Designing a minibinder against a DUF551 domain-containing protein

The site on this DUF551 domain-containing protein mixes aromatic rings with acidic, basic and neutral polar side chains, spread over strands, loops and a helical stretch. A binder has to cover the rings while giving nearby polar groups partners to replace the water it displaces.

Target sequence: MSKKRYLEAEMLKEFLRMGMKVGHIHTLRDVENYIDTQPEATPQEVAGQCWRNSKYDPPTEADADRLGRIIVWGAAVKHVDITYWENAIFHPVDVPFWMPLPVAPEEKAE

Starting binder, a helical miniprotein of 74 residues: DPEIEAMVREMSPENQRLMREVIRVFRAADVPEGDIRIQAAAVVREGDIRRVLRRIARLYPRLRELIEREFLGR

This is the structural model for those sequences.
Amino acid sequence: MSKKRYLEAEMLKEFLRMGMKVGHIHTLRDVENYIDTQPEATPQEVAGQCWRNSKYDPPTEADADRLGRIIVWGAAVKHVDITYWENAIFHPVDVPFWMPLPVAPEEKAE
Amino acid sequence: DPEIEAMVREMSPENQRLMREVIRVFRAADVPEGDIRIQAAAVVREGDIRRVLRRIARLYPRLRELIEREFLGR
Repeated sequence: MSKKRYLEAEMLKEFLRMGMKVGHIHTLRDVENYIDTQPEATPQEVAGQCWRNSKYDPPTEADADRLGRIIVWGAAVKHVDITYWENAIFHPVDVPFWMPLPVAPEEKAE
Repeated sequence: DPEIEAMVREMSPENQRLMREVIRVFRAADVPEGDIRIQAAAVVREGDIRRVLRRIARLYPRLRELIEREFLGR
């Protein structure tokens, strides 16, 4: 089972593109070395890429846990919260962004 | 919860009284605090707690029976 390492994709593409343009990257090994030396995305960068817009990408019941809950951004309180998925559909002004709760640690792959 | 209390204090005296009852009922039914914060914010913004409750009863099947039974009377 391989170790997971998270990288910011657009920055990585740009660095690879530049490295090839200026002649620093020629082989697969060069690409691998460059990737291995890139800084990992911060937890907040990874989490920020997971926000979905409630108006354009609303949740369904399948996106919520067994109790109907999702992670949301509360517009009035200006912080992360947990609430029922229906609020992202019916109150997108109050819940402009959401994401699913993470999968339980022992229930990966489904 | 200081945020919920702050929002309740922004409401009219009539809305404060009814909102405290809503909070009590929702907590007893294990409604997430985040849901309570969202509904309180909606009451502050709209100024009409009964309209917010009717909207919840109409649009939120998981809360409909609770709201209809406890607050809207049939």

All structures and effects here are computed rather than measured, each effect resting on a model's rating of the predicted interface. Each design is compared with the template, the best binder so far. Target residues are marked as such, and all others belong to the binder.

1. Arg62Phe replaces a helix 5 arginine that lies against target Tyr84 and forms a salt bridge with target Glu86. The substitution probably impairs binding. The model no longer places the binder with confidence. A phenyl ring could still cover a tyrosine but cannot pair with a carboxylate, so the lost charge is a plausible cause.

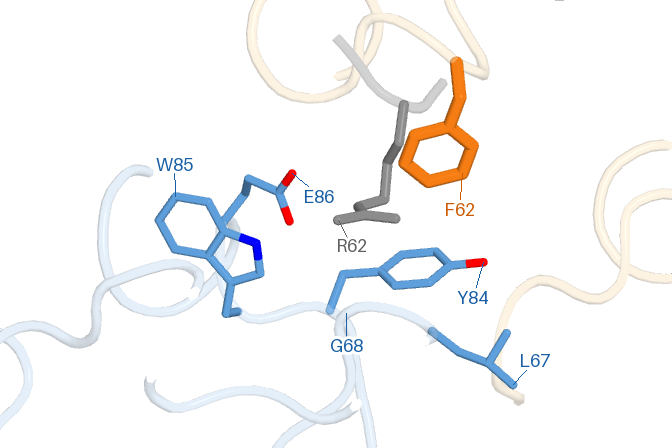
Arg62Phe overlaid on the earlier pose near target Tyr84, Trp85 and Glu86, with the old side chain gray, the new one orange and target residues blue. Each close-up shows one of several predicted models, with close polar atoms joined by dashes; the discussion ignores those that don't recur across predictions.

2. Pro32Leu, Gly34His and Leu59Trp come together. Loop residue Pro32 rests on target Arg69 and Tyr84, Gly34 in helix 3 grazes target Asp81, Ile82 and Thr83, and loop residue Leu59 meets target Phe90. The variant looks like a worse binder than the template. No reliable pose emerges. All three side chains grow, which suggests crowding, though none can be singled out.

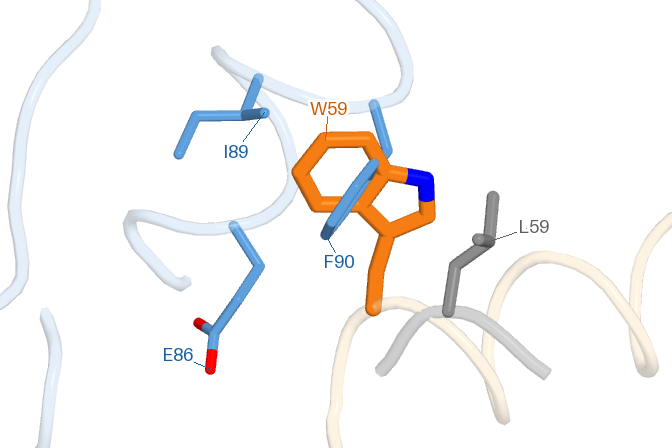
Leu59Trp overlaid on the earlier pose, with target Glu86, Ile89 and Phe90.

3. Ile38Gln, Arg45Tyr and Arg55Phe alter helices 3 and 4. Ile38 sits against target Thr83, Asn87 and Val95, Arg45 pairs with target Asp94, and Arg55 leans on target His91. With these substitutions, the binder likely ranks far below the template. Its placement is uncertain. Making a nonpolar contact polar and removing a salt bridge may both contribute.

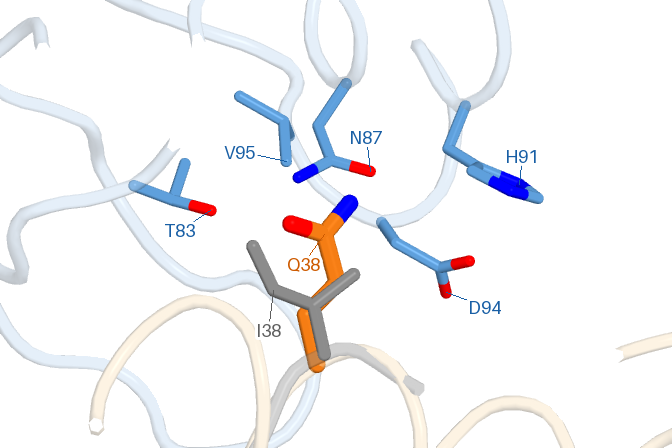
Ile38Gln overlaid on the earlier pose, with target Thr83, Asn87 and Val95.

4. Glu3His changes a helix 1 glutamate that touches target Val77 and hydrogen-bonds to target His79. It probably weakens binding. The prediction settles on no dependable arrangement, perhaps because a carboxylate is a better partner for the target histidine than a second imidazole is.

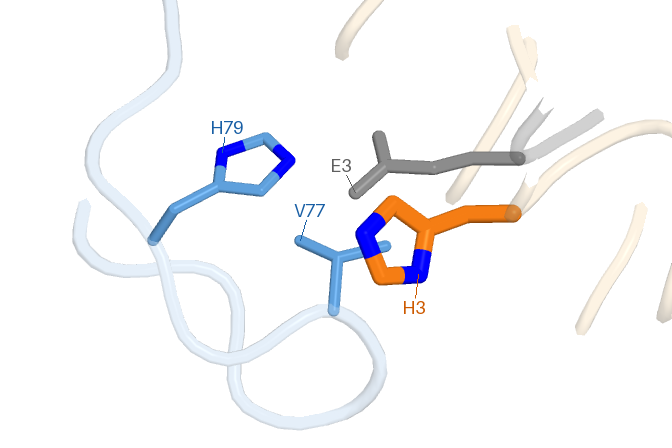
Glu3His beside target Val77 and His79.

5. Gln39His replaces a helix 3 amide that hydrogen-bonds to target Asn87. The variant looks like a better binder than the template, and takes its place. His39 only brushes target Asn87 and His91, while Asp35 trades a hydrogen bond to target Thr83 for one to the backbone of target Tyr84. The benefit may be indirect, since the histidine's own contacts do not explain it.

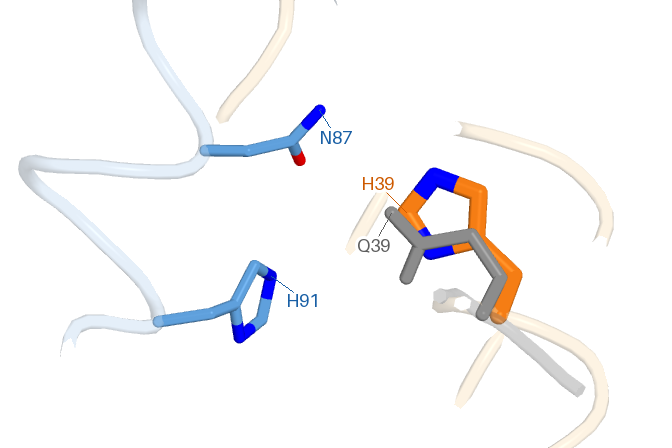
Gln39His beside target Asn87 and His91.

6. Leu59Arg puts a charge where leucine meets target Phe90. The binder likely ranks alongside the template, which keeps Leu59. Arginine still lies on that ring, presumably through its methylene groups. Elsewhere, Pro32 reaches target Thr83 and Leu63 reaches target Tyr84, while Tyr60 loses its hydrogen bond to target His91.

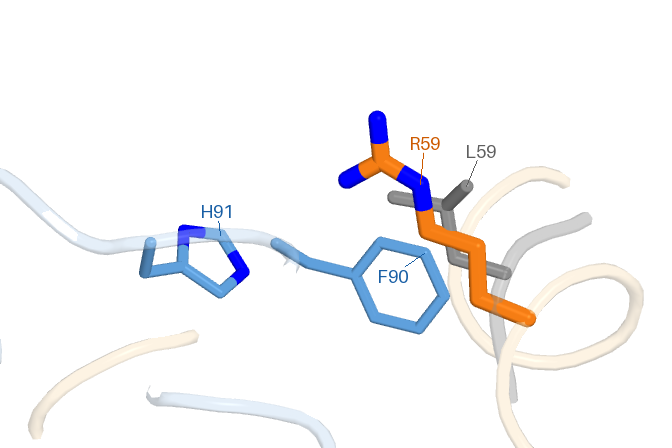
Leu59Arg beside target Phe90 and His91.

7. Met7Leu and Ala29Asn, in helices 1 and 2, accompany Tyr60Pro in the loop before helix 5. Only Tyr60 has steady contacts, covering target Glu86, Asn87 and Phe90 and hydrogen-bonding to target Asn87 and His91. The combination probably impairs binding severely. The binder shifts, Pro60 has no lasting contact, and Leu7 merely skims target Ala76 and Val77. Losing the tyrosine's contacts is a possible cause, though not isolated here.

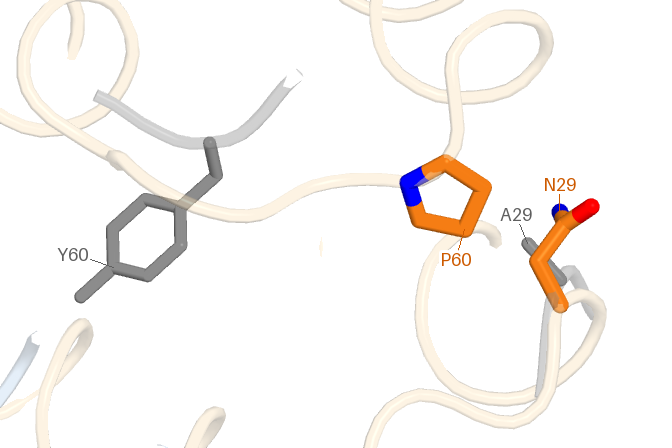
Tyr60Pro and Ala29Asn, with the old binder superimposed on the new pose.

8. Ala29Asn and Tyr60Pro now come with Glu65Asp in helix 5. Again, only the tyrosine starts out engaging the target. This variant looks like a much worse binder than the template. The pose moves, none of the new residues holds a contact, and Asp35 loses its bond to the backbone of target Tyr84. Suspicion falls on the two substitutions shared with design 7.

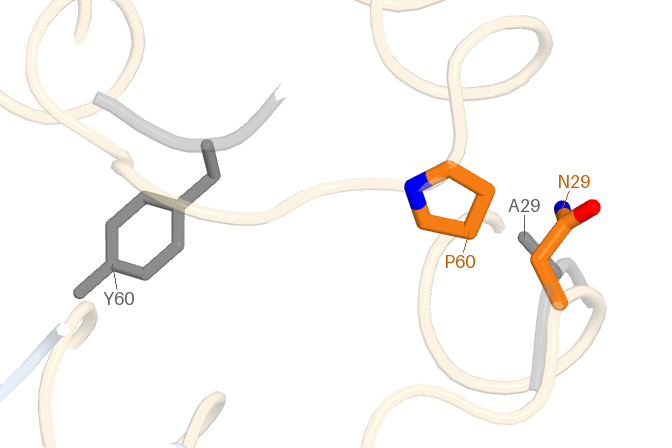
Tyr60Pro and Ala29Asn in this design's pose, with the old binder overlaid.

9. Tyr60Pro alone removes the ring and hydroxyl that serve target Glu86, Asn87, Phe90 and His91. The binder likely ranks below the template. Pro60 finds no steady partner, and Ala57 takes over from Leu59 against target Phe90. Proline apparently cannot replace the tyrosine's contacts in this template, and the larger losses in designs 7 and 8 suggest that its companions there add harm.

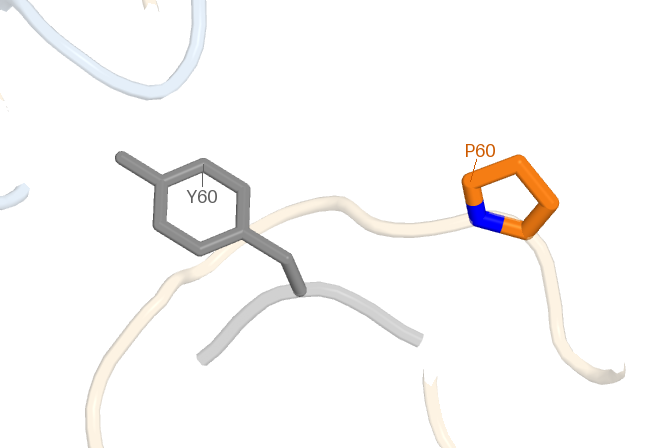
Tyr60Pro, with the old binder superimposed on the new pose.

10. Ile49Pro and Arg51Glu join Tyr60Pro. Unlike the tyrosine, Ile49 in the loop before helix 4 and Arg51 within that helix have no steady target contact. Together the substitutions probably improve binding greatly, and all three enter the template. Pro60 now nestles against target Glu86 and Phe90, Val31 reaches target Tyr84, and His39 hydrogen-bonds to target Asn87 while resting on target His91. Pro49 and Glu51 stay out of the interface. Proline restricts a loop, and glutamate suits the positive end of a helix dipole, so one or both may shape the binder in a way that seats Pro60. A substitution that is unfavorable alone can thus belong to a favorable combination.

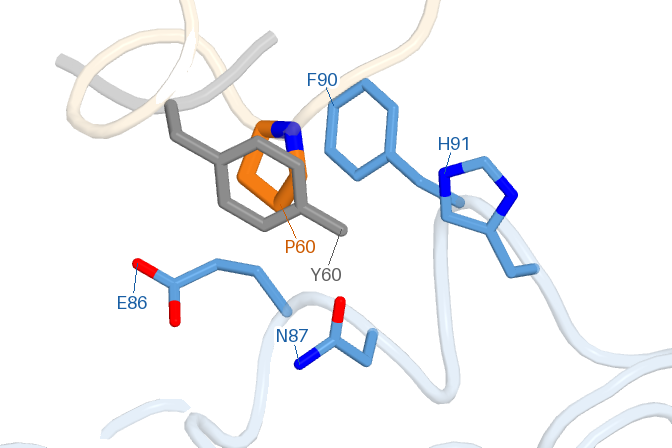
Tyr60Pro beside target Glu86, Asn87, Phe90 and His91.

11. Arg62Val shortens the side chain that spans target Tyr84 and Glu86. The variant looks like a far worse binder than the new template. Valine holds neither partner, the binder shifts, and Val31 also leaves target Tyr84. Taken with Arg62Phe, this suggests that the position needs reach and positive charge, for which hydrophobicity is no substitute.

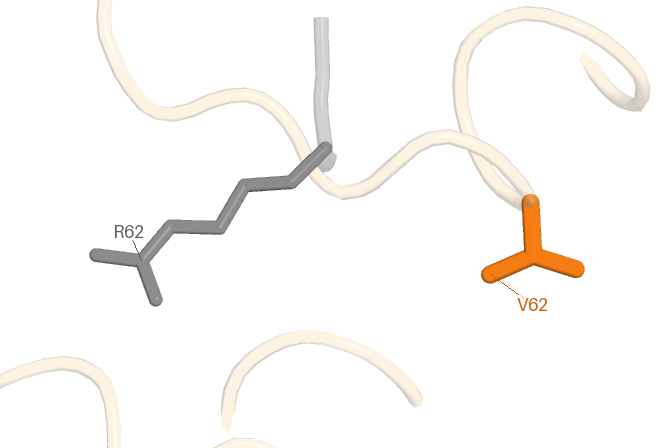
Arg62Val, with the old binder superimposed on the new pose.

12. Gly34Asn, Asp35His and Leu59Tyr come together. Gly34 skims the target strand, and Leu59 now only grazes target His91. Asp35 lies on target Thr83 and Tyr84, hydrogen-bonding to the latter's backbone and to target Asn87. The binder likely ranks far below the template. No trustworthy pose is found. Added bulk beside the strand and loss of the carboxylate are both plausible causes.

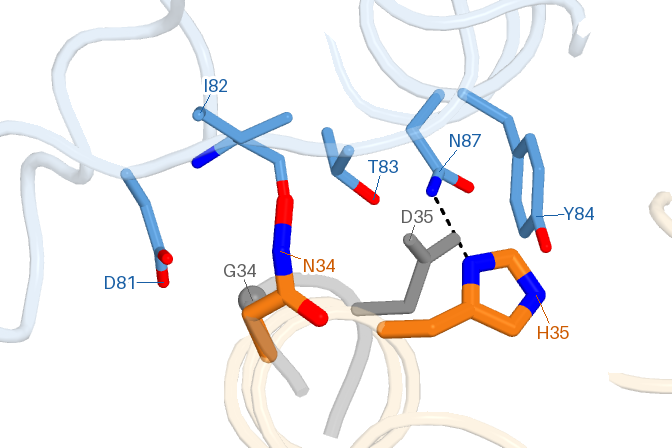
Asp35His and Gly34Asn beside target Asp81, Ile82, Thr83, Tyr84 and Asn87.

13. His39Lys, Val52Leu and Pro60Leu change the histidine at target Asn87 and His91, a helix 4 valine without steady contacts, and the proline at target Glu86 and Phe90. They probably weaken binding sharply. Lys39 keeps the hydrogen bond but leaves target His91, which Leu52 brushes, and Leu60 retains both of proline's partners. These modest local changes explain little, although Val31, Asp35 and Ala41 also lose packing, hinting at a poorer overall fit.

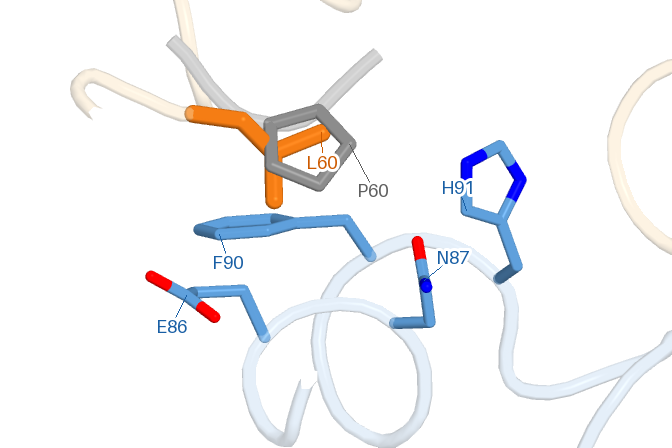
Pro60Leu beside target Glu86, Asn87, Phe90 and His91.

14. Leu59Gln puts an amide in place of the leucine that grazes target His91. The variant looks like neither a better nor a worse binder than the template, and is not carried forward. Gln59 has only glancing contact with target Phe90 and His91. As with arginine earlier, the tolerance suggests a position at the rim of the interface.

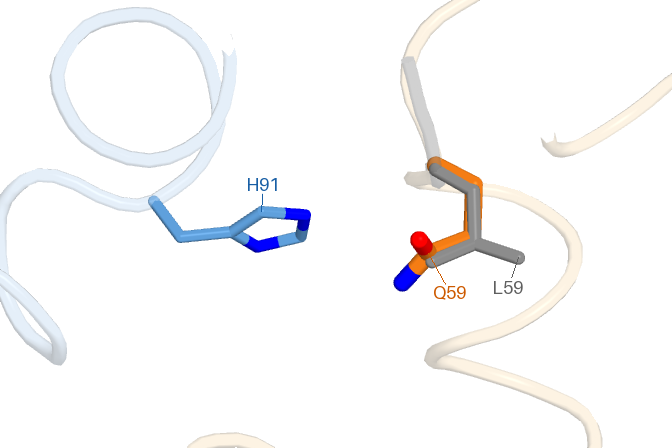
Leu59Gln beside target His91.

15. Asp35Tyr, Arg37Asp and Arg58Met replace the aspartate bonded to target Tyr84 and Asn87, a helix 3 arginine paired with target Asp81, and a helix 4 arginine whose backbone bonds to target His91. The binder likely ranks far below the template. It cannot be positioned reliably. Asp37 would face a like charge and Tyr35 may not fit, but their effects cannot be separated.

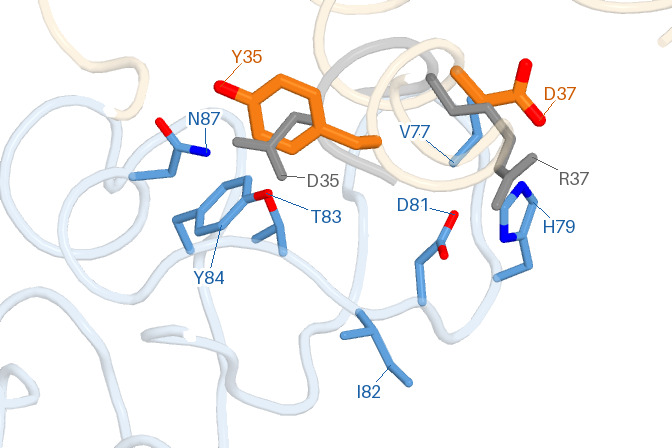
Asp35Tyr and Arg37Asp near target Asp81, Thr83, Tyr84 and Asn87.

16. Glu10Arg in helix 1 and Arg50Ile in a loop accompany Pro60Ser. Of the old residues, only the proline has steady partners, target Glu86 and Phe90. The set probably impairs binding greatly. The binder adopts a different pose, with Ser60 just reaching target Asp94. A looser loop or the altered surface charges could be responsible.

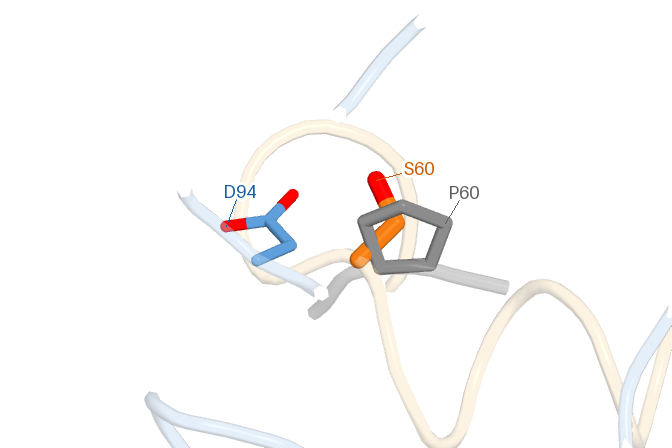
Pro60Ser near target Asp94, with the old binder superimposed on the new pose.

17. Pro60Leu alone exchanges the compact ring on target Glu86 and Phe90 for a branched chain. The variant looks like a much worse binder than the template. Leu60 keeps only target Glu86, His39 lets go of target Asn87 and His91, and a new backbone hydrogen bond between Gly34 and target Ile82 does not compensate. Proline's rigidity seems to matter more than nonpolar surface, and this substitution could be enough to explain design 13.

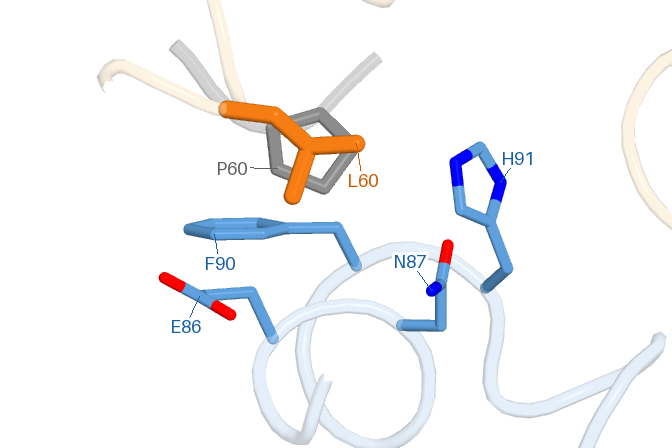
Pro60Leu with target Glu86, Asn87, Phe90 and His91.

18. Gly34Thr adds a side chain where helix 3 passes target Asp81, Ile82 and Thr83. The binder likely ranks far below the template. The model offers no convincing pose. Glycine probably allows a close approach that a branched side chain blocks, consistent with the designs containing His34 and Asn34. A light contact need not mean spare room.

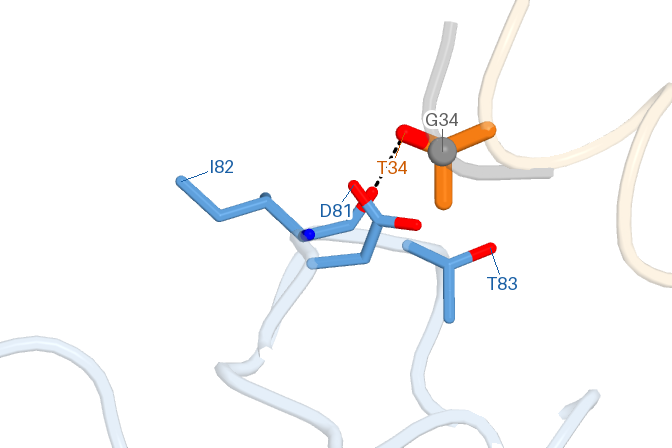
Gly34Thr beside target Asp81, Ile82 and Thr83.

19. Asp30Leu, Asp35Leu and Ile38Thr alter a loop aspartate that brushes target Tyr84, the aspartate bonded to target Tyr84 and Asn87, and the isoleucine on target Thr83 and Asn87. They probably impair binding severely. The binding arrangement is left unresolved. Leucine's side chain cannot reproduce the hydrogen bonds of Asp35, and threonine offers less nonpolar surface, so either may contribute.

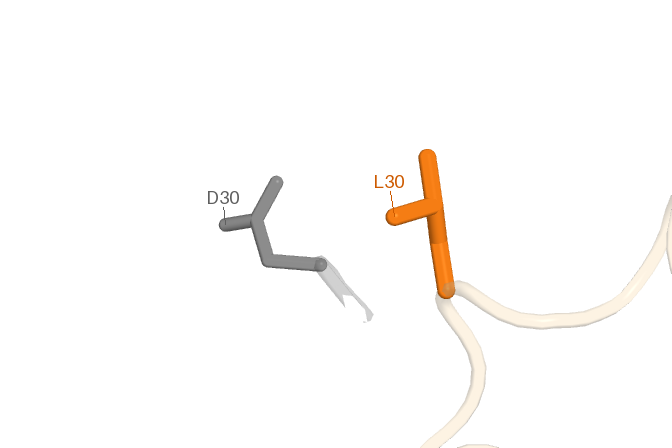
Asp30Leu overlaid on the earlier pose.

The best binder overall is design 10, which carries Gln39His, Ile49Pro, Arg51Glu and Tyr60Pro. It is predicted to bind far better than the starting binder, and its interface is modelled with confidence.

Final sequence: DPEIEAMVREMSPENQRLMREVIRVFRAADVPEGDIRIHAAAVVREGDPREVLRRIARLPPRLRELIEREFLGR

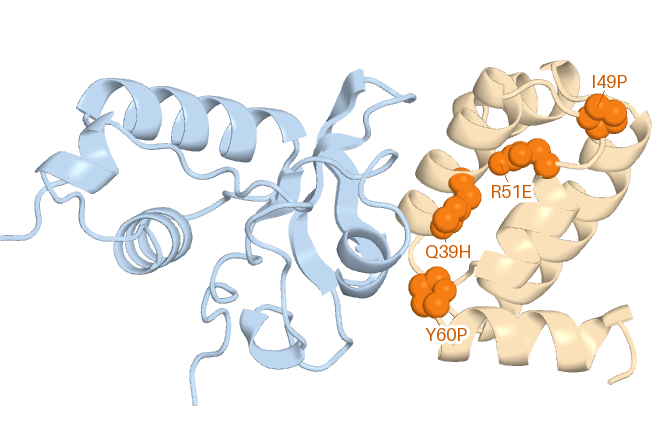
The final complex, with the target pale blue, the binder pale orange and the side chains that differ from the start as orange spheres.

Against this target, the predictions favor a helix that lies close to the strand bearing target Asp81 to Tyr84. That means glycine at binder position 34, a small hydrogen-bond acceptor at 35, a cation at 37 for target Asp81 and a nonpolar side chain at 38, although the last three are varied only in combinations. Histidine at 39 serves target Asn87 and His91.

Around that helix, the favored design surrounds target Tyr84 with Val31, Pro32, Leu63 and Arg62, whose charge also meets target Glu86. It keeps Glu3 for target His79 and sets Pro60 against target Phe90, an arrangement favored only in the background containing Pro49 and Glu51. Position 59 tolerates arginine or glutamine. The predictions argue against bulk at 34, hydrophobic replacements for Arg62, histidine at 3, removal of the Asp35 carboxylate, and leucine at 60 once proline is seated there.